Target, thioredoxin 1 from an unclassified Pseudomonas: MQTAYQPETFDHDTLLHDSGLLLMEFGTNWCVHCQAARQYLLPVLAEYPQVRHLQIEDGPGRRLGRAYKVKLWPTMVFLRDGQEVARLVRPSHTGLIEEAFEQLAGQG

Starting antibody Fv, heavy and light variable domains: VH: EVQLVESGGGLIQPGGSLRLSCVVSGFTFSLPAPSWIRQAPGKGLEWVSVIRRDGRINYADSVKGRFTISRDSSQNTLYLQMNSLRAEDTAVYYCARLHTLNHAWGQGTLVTVSS VL: DIQMTQSPSPLSASVGDRVTITCQASQDVLLALNWYQQKPGKAPKLLIHDAFNLYAGVPSRFSGSGSGTDFTFTISSLQPEDIATYYCQQRFRSKRTFGGGTKVEIK

The predicted pose of the binder on its target:
Amino acid sequence: MQTAYQPETFDHDTLLHDSGLLLMEFGTNWCVHCQAARQYLLPVLAEYPQVRHLQIEDGPGRRLGRAYKVKLWPTMVFLRDGQEVARLVRPSHTGLIEEAFEQLAGQG
Amino acid sequence: EVQLVESGGGLIQPGGSLRLSCVVSGFTFSLPAPSWIRQAPGKGLEWVSVIRRDGRINYADSVKGRFTISRDSSQNTLYLQMNSLRAEDTAVYYCARLHTLNHAWGQGTLVTVSS
Amino acid sequence: DIQMTQSPSPLSASVGDRVTITCQASQDVLLALNWYQQKPGKAPKLLIHDAFNLYAGVPSRFSGSGSGTDFTFTISSLQPEDIATYYCQQRFRSKRTFGGGTKVEIK
């Protein structure tokens, strides 16, 4: 499990051809809101080992942050086979996060 | 609003079997992932089992191997098949959606295991 | 499994008193801790989720605090309608274990 935000190593077009279940979390290592949201995310994330979790550094000049129109940190984007199915901005309780994971990993 | 209605409780002898049902209504397309929770007379709450939307299942150790949770999404129904029943399984069984945004409990159905 | 230990049990207090109930988890559950109220003959009601967030419609005299393994539930001024049994529950793992309960009674 990634524990620090990193610069992106791929572009938006690469993501459109990706398969599987992905949570992209945009933010920075210095973001207080990012640290706060982690306490709500981790219990839920632990129950979904099939979901890849990437922490993508955002800021001036970051292409992925612009492509997904990230404005506040953290922004959590949930992708199924490259397509966004849910999004959370500064989530403050596990119920919102659980619902997003259910949408991402749901059978219907 | 989401509503949950349990049924199937009754009196059964030790070693017997019983199937509980929970019908879920007042929700949109997909069945939520409710849990079974029980409460023995005069005792506290005990979580029993869950089946998640993605099909993953968990059981309390006290019922593992004897109880089977399942669902029928076409009927919006959750089931609990209880086999090899023991006196300590006597309880009110609740079906509950333990979700912080849309929290709901059924009224409960009583299962009594007695000779 | 994660064991949840509540205290005190039972608890007697007067109307208007500040009531405090504690819950200890056998391992770190972060903020994944809920508090429920149950009155006789009724299904439990969620009061507090994620350690300190009030569920919709819950009066502000109820509050929660803590993280990790040690959690506290408080009624700032006990009312007669608050006579009930209170349970904590961890949501850190799929096995959503409950505490043993604390019955609150009026002196």

The site is mostly helical. One stretch of the target, Q39 to E47, presents Y40 and P43 and leads into a loop with Y48 and Q50. Another runs from the loop residue H93 through T94 and G95 to the glutamates E98, E99 and E102. Antibody residues are labelled heavy or light and numbered sequentially along each chain, and residues without a chain label are the target's.

Every structure and binding outcome here is computed, and nothing has been measured. Each mutant is made from the baseline, the best design up to that point, and compared with it.

## Mutant 1: light 31 and 91

The light chain takes L to M at position 31 and R to H at position 91, and predicted binding is weaker. In the baseline, light L31 rests against Q39 and Y40, while light R91 forms a salt bridge with E98. The mutant cannot be placed reliably, so its contacts are unknown. Histidine is shorter than arginine and mostly neutral, which could cost the salt bridge, but the effects of the two substitutions cannot be separated.

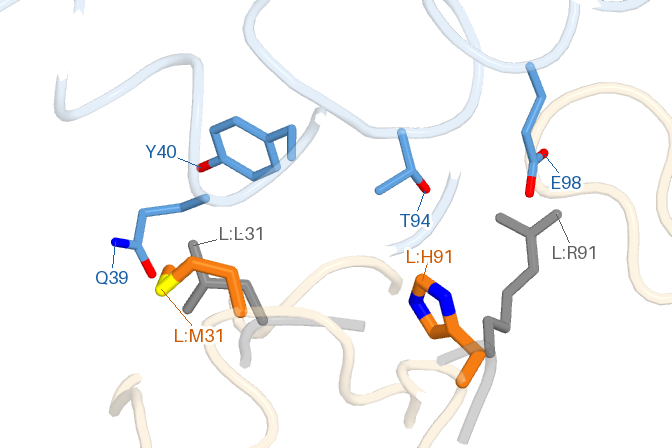
Light L to M at position 31 and R to H at position 91 near Q39, Y40, T94 and E98, with old side chains gray, new ones orange and target residues blue. Only one of the repeated predictions is pictured each time, with dashes for its possible hydrogen bonds; the text goes by what most predictions agree on, which may be fewer bonds.

## Mutant 2: light 50

With D to P at light position 50, in CDR-L2, the design ranks lower. The aspartate lies against Y40, H93 and T94 and hydrogen bonds to both the side chain and backbone of T94. The mutant yields no trustworthy complex. Proline's side chain cannot supply those bonds, and its ring may also distort the loop.

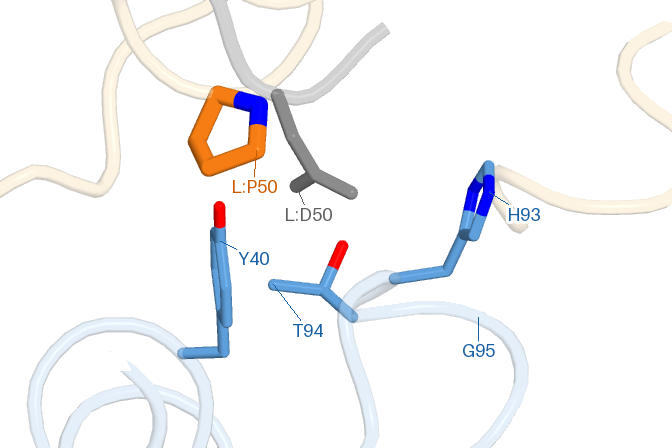
Light D to P at position 50, with Y40, H93, T94 and G95.

## Mutant 3: heavy 34 and 53

The heavy chain takes P to M at position 34 and R to K at position 53, and predicted affinity increases. Neither residue at heavy 34 keeps a consistent hold on the target, and heavy K53 meets E102 as the arginine did. Elsewhere, heavy L101 loses contact with G95. These contacts do not explain the gain, which could come from either substitution. Both enter the baseline.

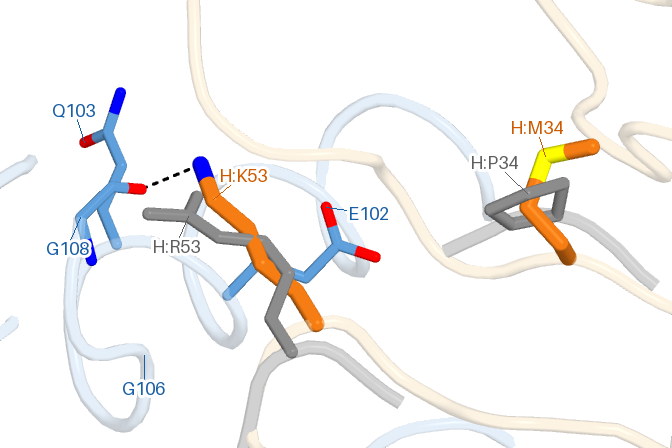
Heavy P to M at position 34 and R to K at position 53, with E102, Q103, G106 and G108.

## Mutant 4: heavy 99 and light 32

H to N at heavy position 99, together with A to F at light position 32, is predicted to diminish binding greatly. Heavy H99 had hydrogen bonded to the G95 backbone and touched E99, and light A32 had sat against P43. No dependable pose emerges. Phenylalanine may be too large for the space beside P43, or asparagine may fail to replace the histidine's packing.

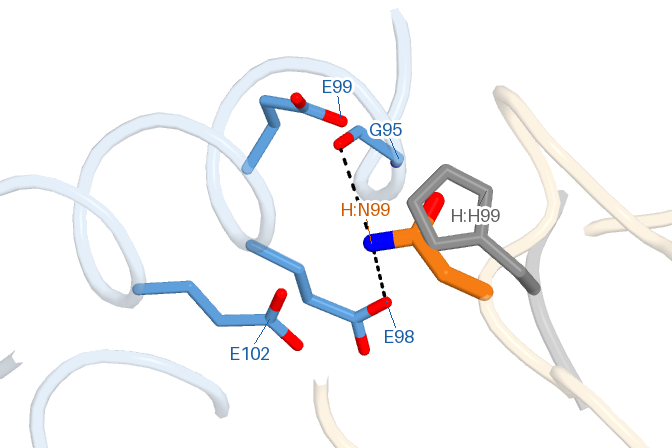
Heavy H to N at position 99, with G95, E98, E99 and E102.

## Mutant 5: heavy 54

Substituting D to R at heavy position 54, in CDR-H2, gives weaker predicted binding. The aspartate rests on A105, and the arginine keeps that contact while adding a hydrogen bond to the A105 backbone. However, heavy R56 gives up the E47 backbone and Y48 for P49, and light L30 leaves P43. The longer side chain seems to unsettle the interface by more than its new bond repays.

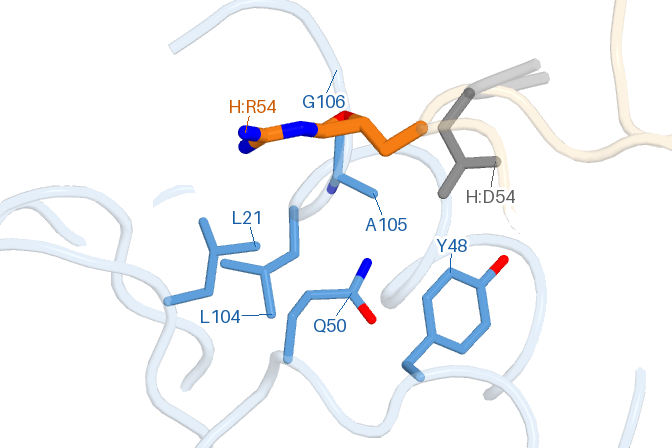
Heavy D to R at position 54, with Y48, Q50, A105 and G106.

## Mutant 6: light 30 and 93

The light chain takes L to Y at position 30 and R to Y at position 93, and the mutant ranks lower. Light L30 covers L42 and P43, whereas the tyrosine reaches only L42. Light R93 grazes P43 and E47, and its replacement makes no lasting contact. Heavy K53 also comes away from E102. Neither ring adds an interaction, though either substitution could account for the decline.

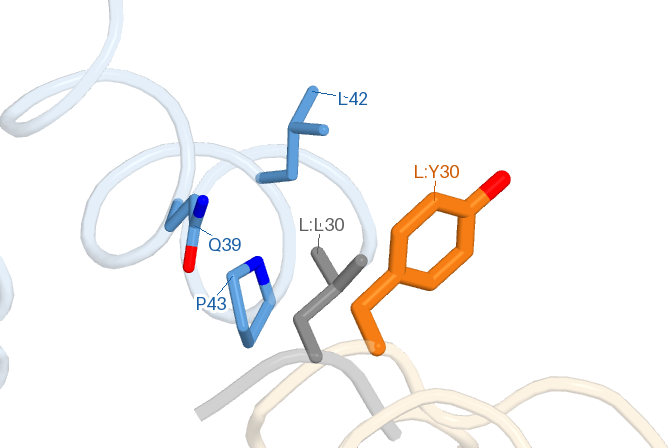
Light L to Y at position 30, with Q39, L42 and P43.

## Mutant 7: light 91

For R to Y at light position 91, in CDR-L3, predicted affinity decreases. Tyrosine trades the salt bridge with E98 for packing against T94. Light R96 also loses a salt bridge with E47, and heavy H99 its bond to the G95 backbone. Small gains elsewhere do not compensate. This single substitution suggests that charge pairing matters more here than aromatic surface.

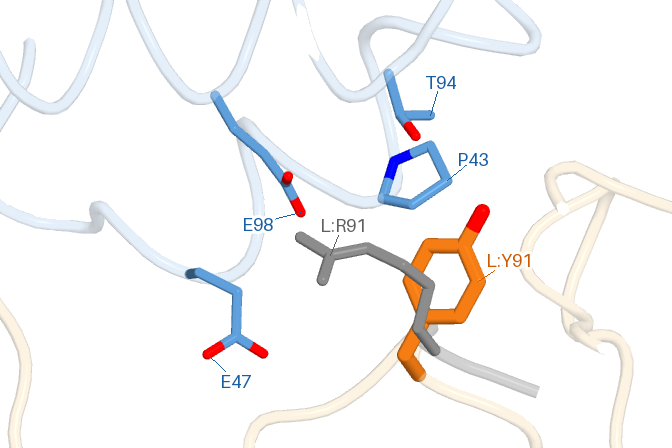
Light R to Y at position 91, with P43, E47, T94 and E98.

## Mutant 8: heavy 54

The mutant with D to W at heavy position 54 is expected to be a much weaker binder. The aspartate had lain against A105, but with tryptophan the complex is too uncertain to interpret. Arginine and tryptophan both enlarge this side chain and remove its negative charge, so limited room or a need for the carboxylate would fit both results.

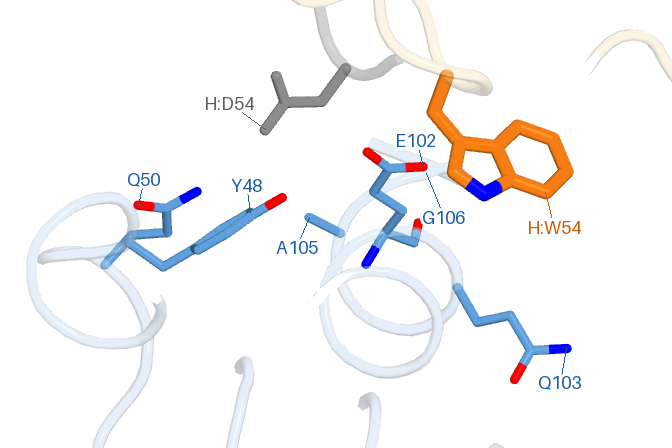
Heavy D to W at position 54, with Y48, Q50, E102 and A105.

## Mutant 9: light 53

N to H at light position 53, in CDR-L2, is predicted to boost binding. Asparagine only brushes Y40 and S92, while histidine hydrogen bonds to Y40. A backbone hydrogen bond also appears between light R93 and P43. The imidazole ring probably carries a polar group far enough to engage this edge of the site. The baseline adopts it.

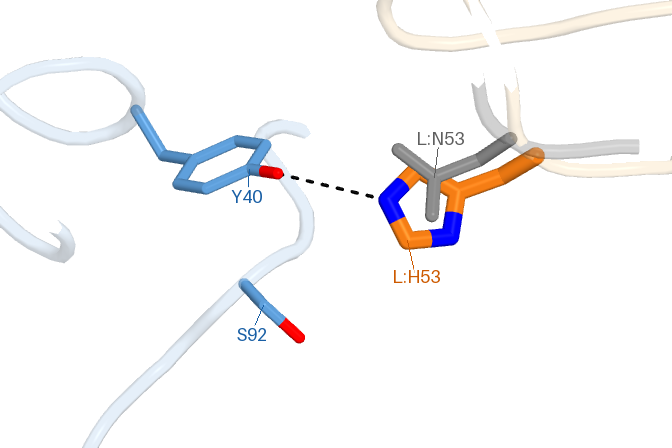
Light N to H at position 53, with Y40 and S92.

## Mutant 10: light 94

With S to L at light position 94, in CDR-L3, predicted binding is stronger. The serine hardly meets E47 in the baseline, whereas leucine packs against it. Heavy L101 regains G95 and light R91 touches V44, although the backbone bond from light R93 to P43 disappears. Glutamate has a nonpolar stem, which leucine may cover while leaving the carboxylate free for salt bridges. This substitution is kept.

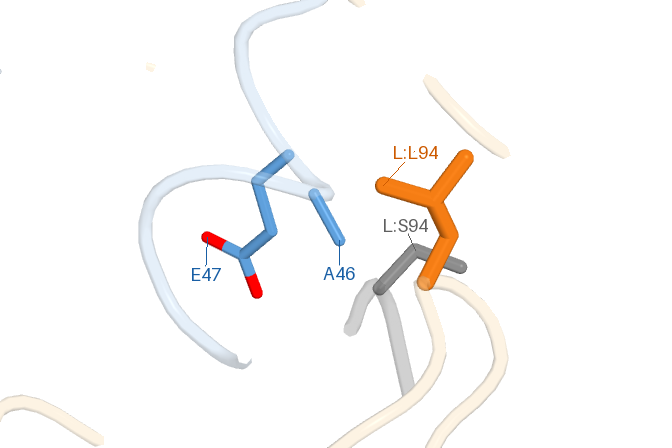
Light S to L at position 94, with A46 and E47.

## Mutant 11: heavy 99

Changing H to R at heavy position 99, in CDR-H3, increases predicted affinity. In the baseline the histidine merely lies against G95, E98 and E99. Arginine forms salt bridges with E47 and E102, hydrogen bonds to Y48 and stays in contact with E98. Its length and charge appear well suited to spanning the two acidic stretches of the site.

Nearby, the heavy A33 backbone gains a bond to E102, heavy R97 pairs with E99, and heavy L101 reaches E99. Light R91 loses V44 and a salt bridge it had been making with E47. The mutant becomes the baseline.

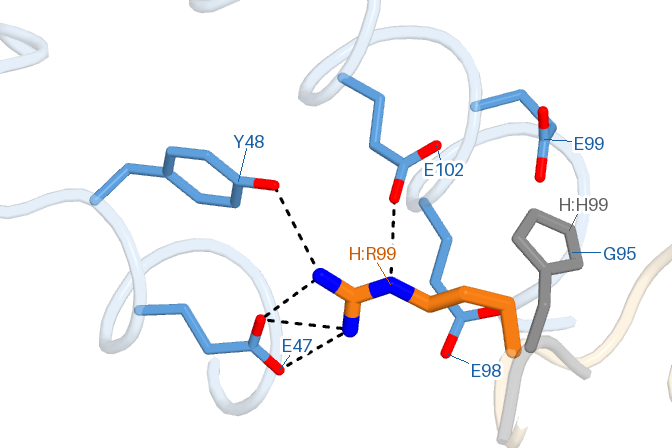
Heavy H to R at position 99, with E47, Y48, E98, E99 and E102.

## Mutant 12: heavy 100

T to F at heavy position 100 ranks far lower. The threonine sits against G95 and hydrogen bonds to E98 through both its side chain and backbone. Phenylalanine touches H93 and G95 but makes no bond to E98. Its neighbours suffer too, as heavy R99 loses Y48 and heavy L101 loses G95 and L96. A small hydroxyl-bearing residue likely lets CDR-H3 lie close to the helix, where a bulky ring displaces it.

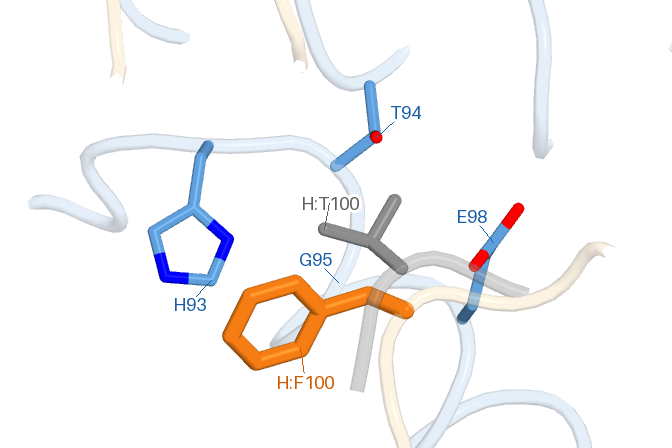
Heavy T to F at position 100, with H93, T94, G95 and E98.

## Mutant 13: heavy 56 and light 52

Combining R to S at heavy position 56 with F to D at light position 52 gives a design expected to be a stronger binder. Heavy R56 had hydrogen bonded to Q50 and the E47 backbone, and light F52 had skimmed Y40. Neither replacement engages the target consistently.

Instead, heavy R52 settles against Y48, and light R91 bonds to the P43 backbone and recovers its salt bridge with E47. Light H53 loses its bond to Y40, light L30 leaves P43, and heavy L101 leaves L96. The benefit may be indirect, through better seating of the remaining arginines, and cannot be assigned to either substitution. Both carry forward.

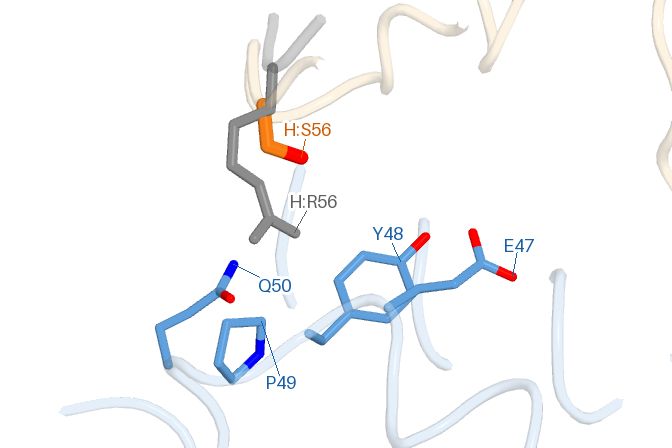
Heavy R to S at position 56, with E47, Y48, P49 and Q50.

## Mutant 14: light 91

For R to A at light position 91, predicted binding is much weaker. The arginine now pairs with both E47 and E98 and bonds to the P43 backbone, while alanine only grazes P43. The losses spread to the other chain, where heavy R52 releases E47 and Y48 and heavy A33 releases E102. Together with the tyrosine result and the less direct histidine result, this points to a long, positive side chain as an anchor here.

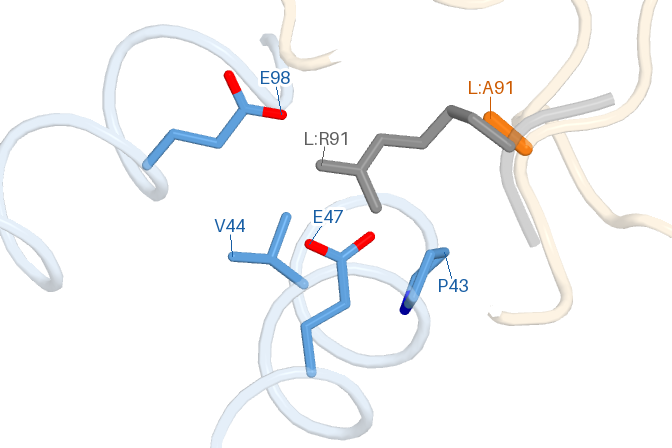
Light R to A at position 91, with P43, V44, E47 and E98.

## Mutant 15: heavy 53 and light 50

With K to R at heavy position 53 and D to V at light position 50, predicted affinity decreases sharply. Heavy K53 had touched E102 and G106, and light D50 had held T94 beside Y40 and H93. The mutant's placement is too uncertain to show contacts. Valine, like proline, cannot replace the aspartate's hydrogen bonds, making it the likelier cause, although the return to arginine may contribute.

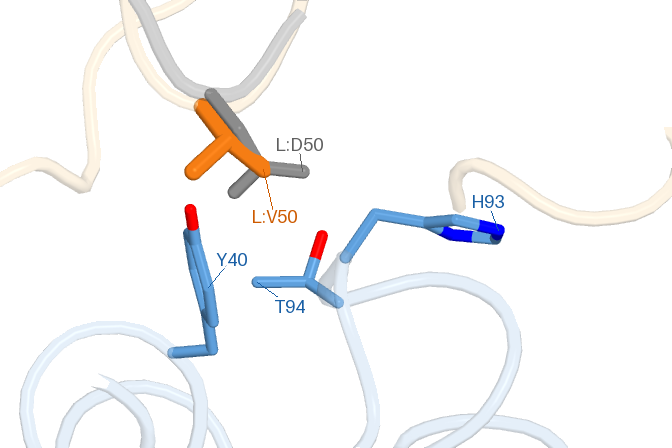
Light D to V at position 50, with Y40, H93 and T94.

## Mutant 16: light 31

L to R at light position 31, in CDR-L1, leaves predicted binding about the same. Arginine lies against Q39 and Y40 as leucine does and adds a hydrogen bond to Y40, while light R91 picks up V44. Its aliphatic stem may stand in for leucine, with the new bond roughly offset by the cost of shedding water. The baseline keeps leucine.

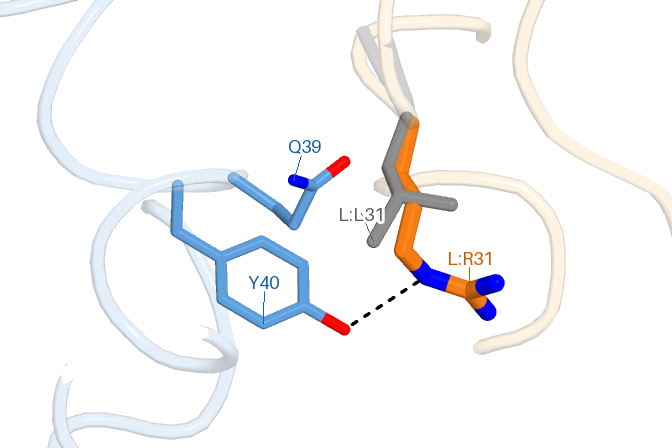
Light L to R at position 31, with Q39 and Y40.

## Mutant 17: heavy 32 and light 92

P to V at heavy position 32, paired with F to Y at light position 92, is predicted to diminish binding. Valine meets E102 more fully than proline does, but tyrosine largely loses the phenylalanine's contact with P43. Heavy R99 gains packing against E102, yet heavy A33 loses its backbone bond there, and heavy R52 releases E47 and Y48. A changed CDR-H1 shape or an awkwardly placed hydroxyl could be responsible.

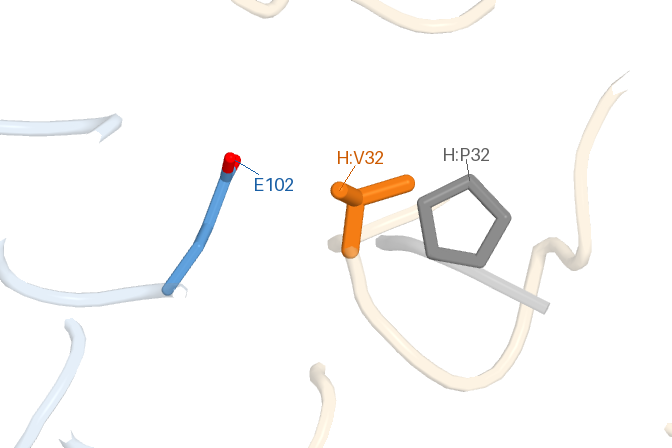
Heavy P to V at position 32 beside E102, with the old binder laid onto the new pose.

## Mutant 18: heavy 97 and 101

The heavy chain takes R to F at position 97 and L to Y at position 101, and the design ranks lower. Heavy R97 forms salt bridges with E99 and E102, while phenylalanine finds no stable partner. Tyrosine at heavy 101 keeps the leucine's contacts with G95 and E99, adds L96 and hydrogen bonds to H93. The lost charge pairing plausibly outweighs these additions, but the tyrosine is not tested alone.

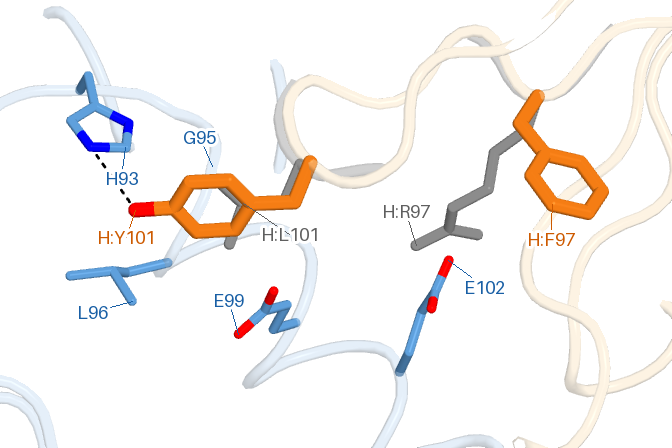
Heavy R to F at position 97 and L to Y at position 101, with H93, G95, L96, E99 and E102.

## The resulting design

The best design is mutant 13: VH: EVQLVESGGGLIQPGGSLRLSCVVSGFTFSLPAMSWIRQAPGKGLEWVSVIRKDGSINYADSVKGRFTISRDSSQNTLYLQMNSLRAEDTAVYYCARLRTLNHAWGQGTLVTVSS VL: DIQMTQSPSPLSASVGDRVTITCQASQDVLLALNWYQQKPGKAPKLLIHDADHLYAGVPSRFSGSGSGTDFTFTISSLQPEDIATYYCQQRFRLKRTFGGGTKVEIK

It ranks far higher than the start and has a confidently predicted interface. It carries heavy M34, K53, S56 and R99 and light D52, H53 and L94. In its model, light H53 lies against H93 and bonds to the S92 backbone.

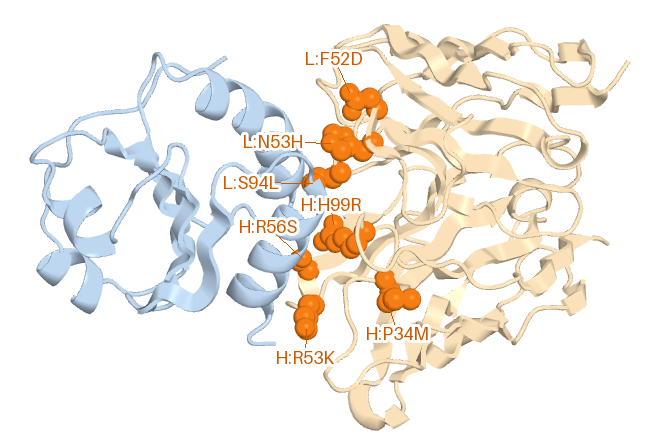
The whole final complex, with the target pale blue, the binder pale orange and side chains that differ from the start as orange spheres.

## What the target wants

The predictions favor long, positive side chains facing E47, E98, E99 and E102. Light R91 and heavy R99 have the most direct support, and heavy R52, heavy R97 and light R96 complete the network. Placement matters, since arginine ranks lower at heavy 54, makes little difference at light 31, and can be given up at heavy 56 alongside the light 52 substitution.

Around that network, the models favor compact hydrogen-bonding residues: light D50 at T94, heavy T100 at T94 and E98, and heavy D54 by Q50 and A105. Histidine suits light 53 and leucine suits light 94. Light A32 and F92 provide nonpolar cover for P43, though neither is tested alone.

The predictions argue against removing the charge at light 91, losing the hydrogen bonds at light 50, or putting bulky residues at heavy 54 or 100. An added contact tends not to help when it comes at the expense of the existing bonds to the glutamates.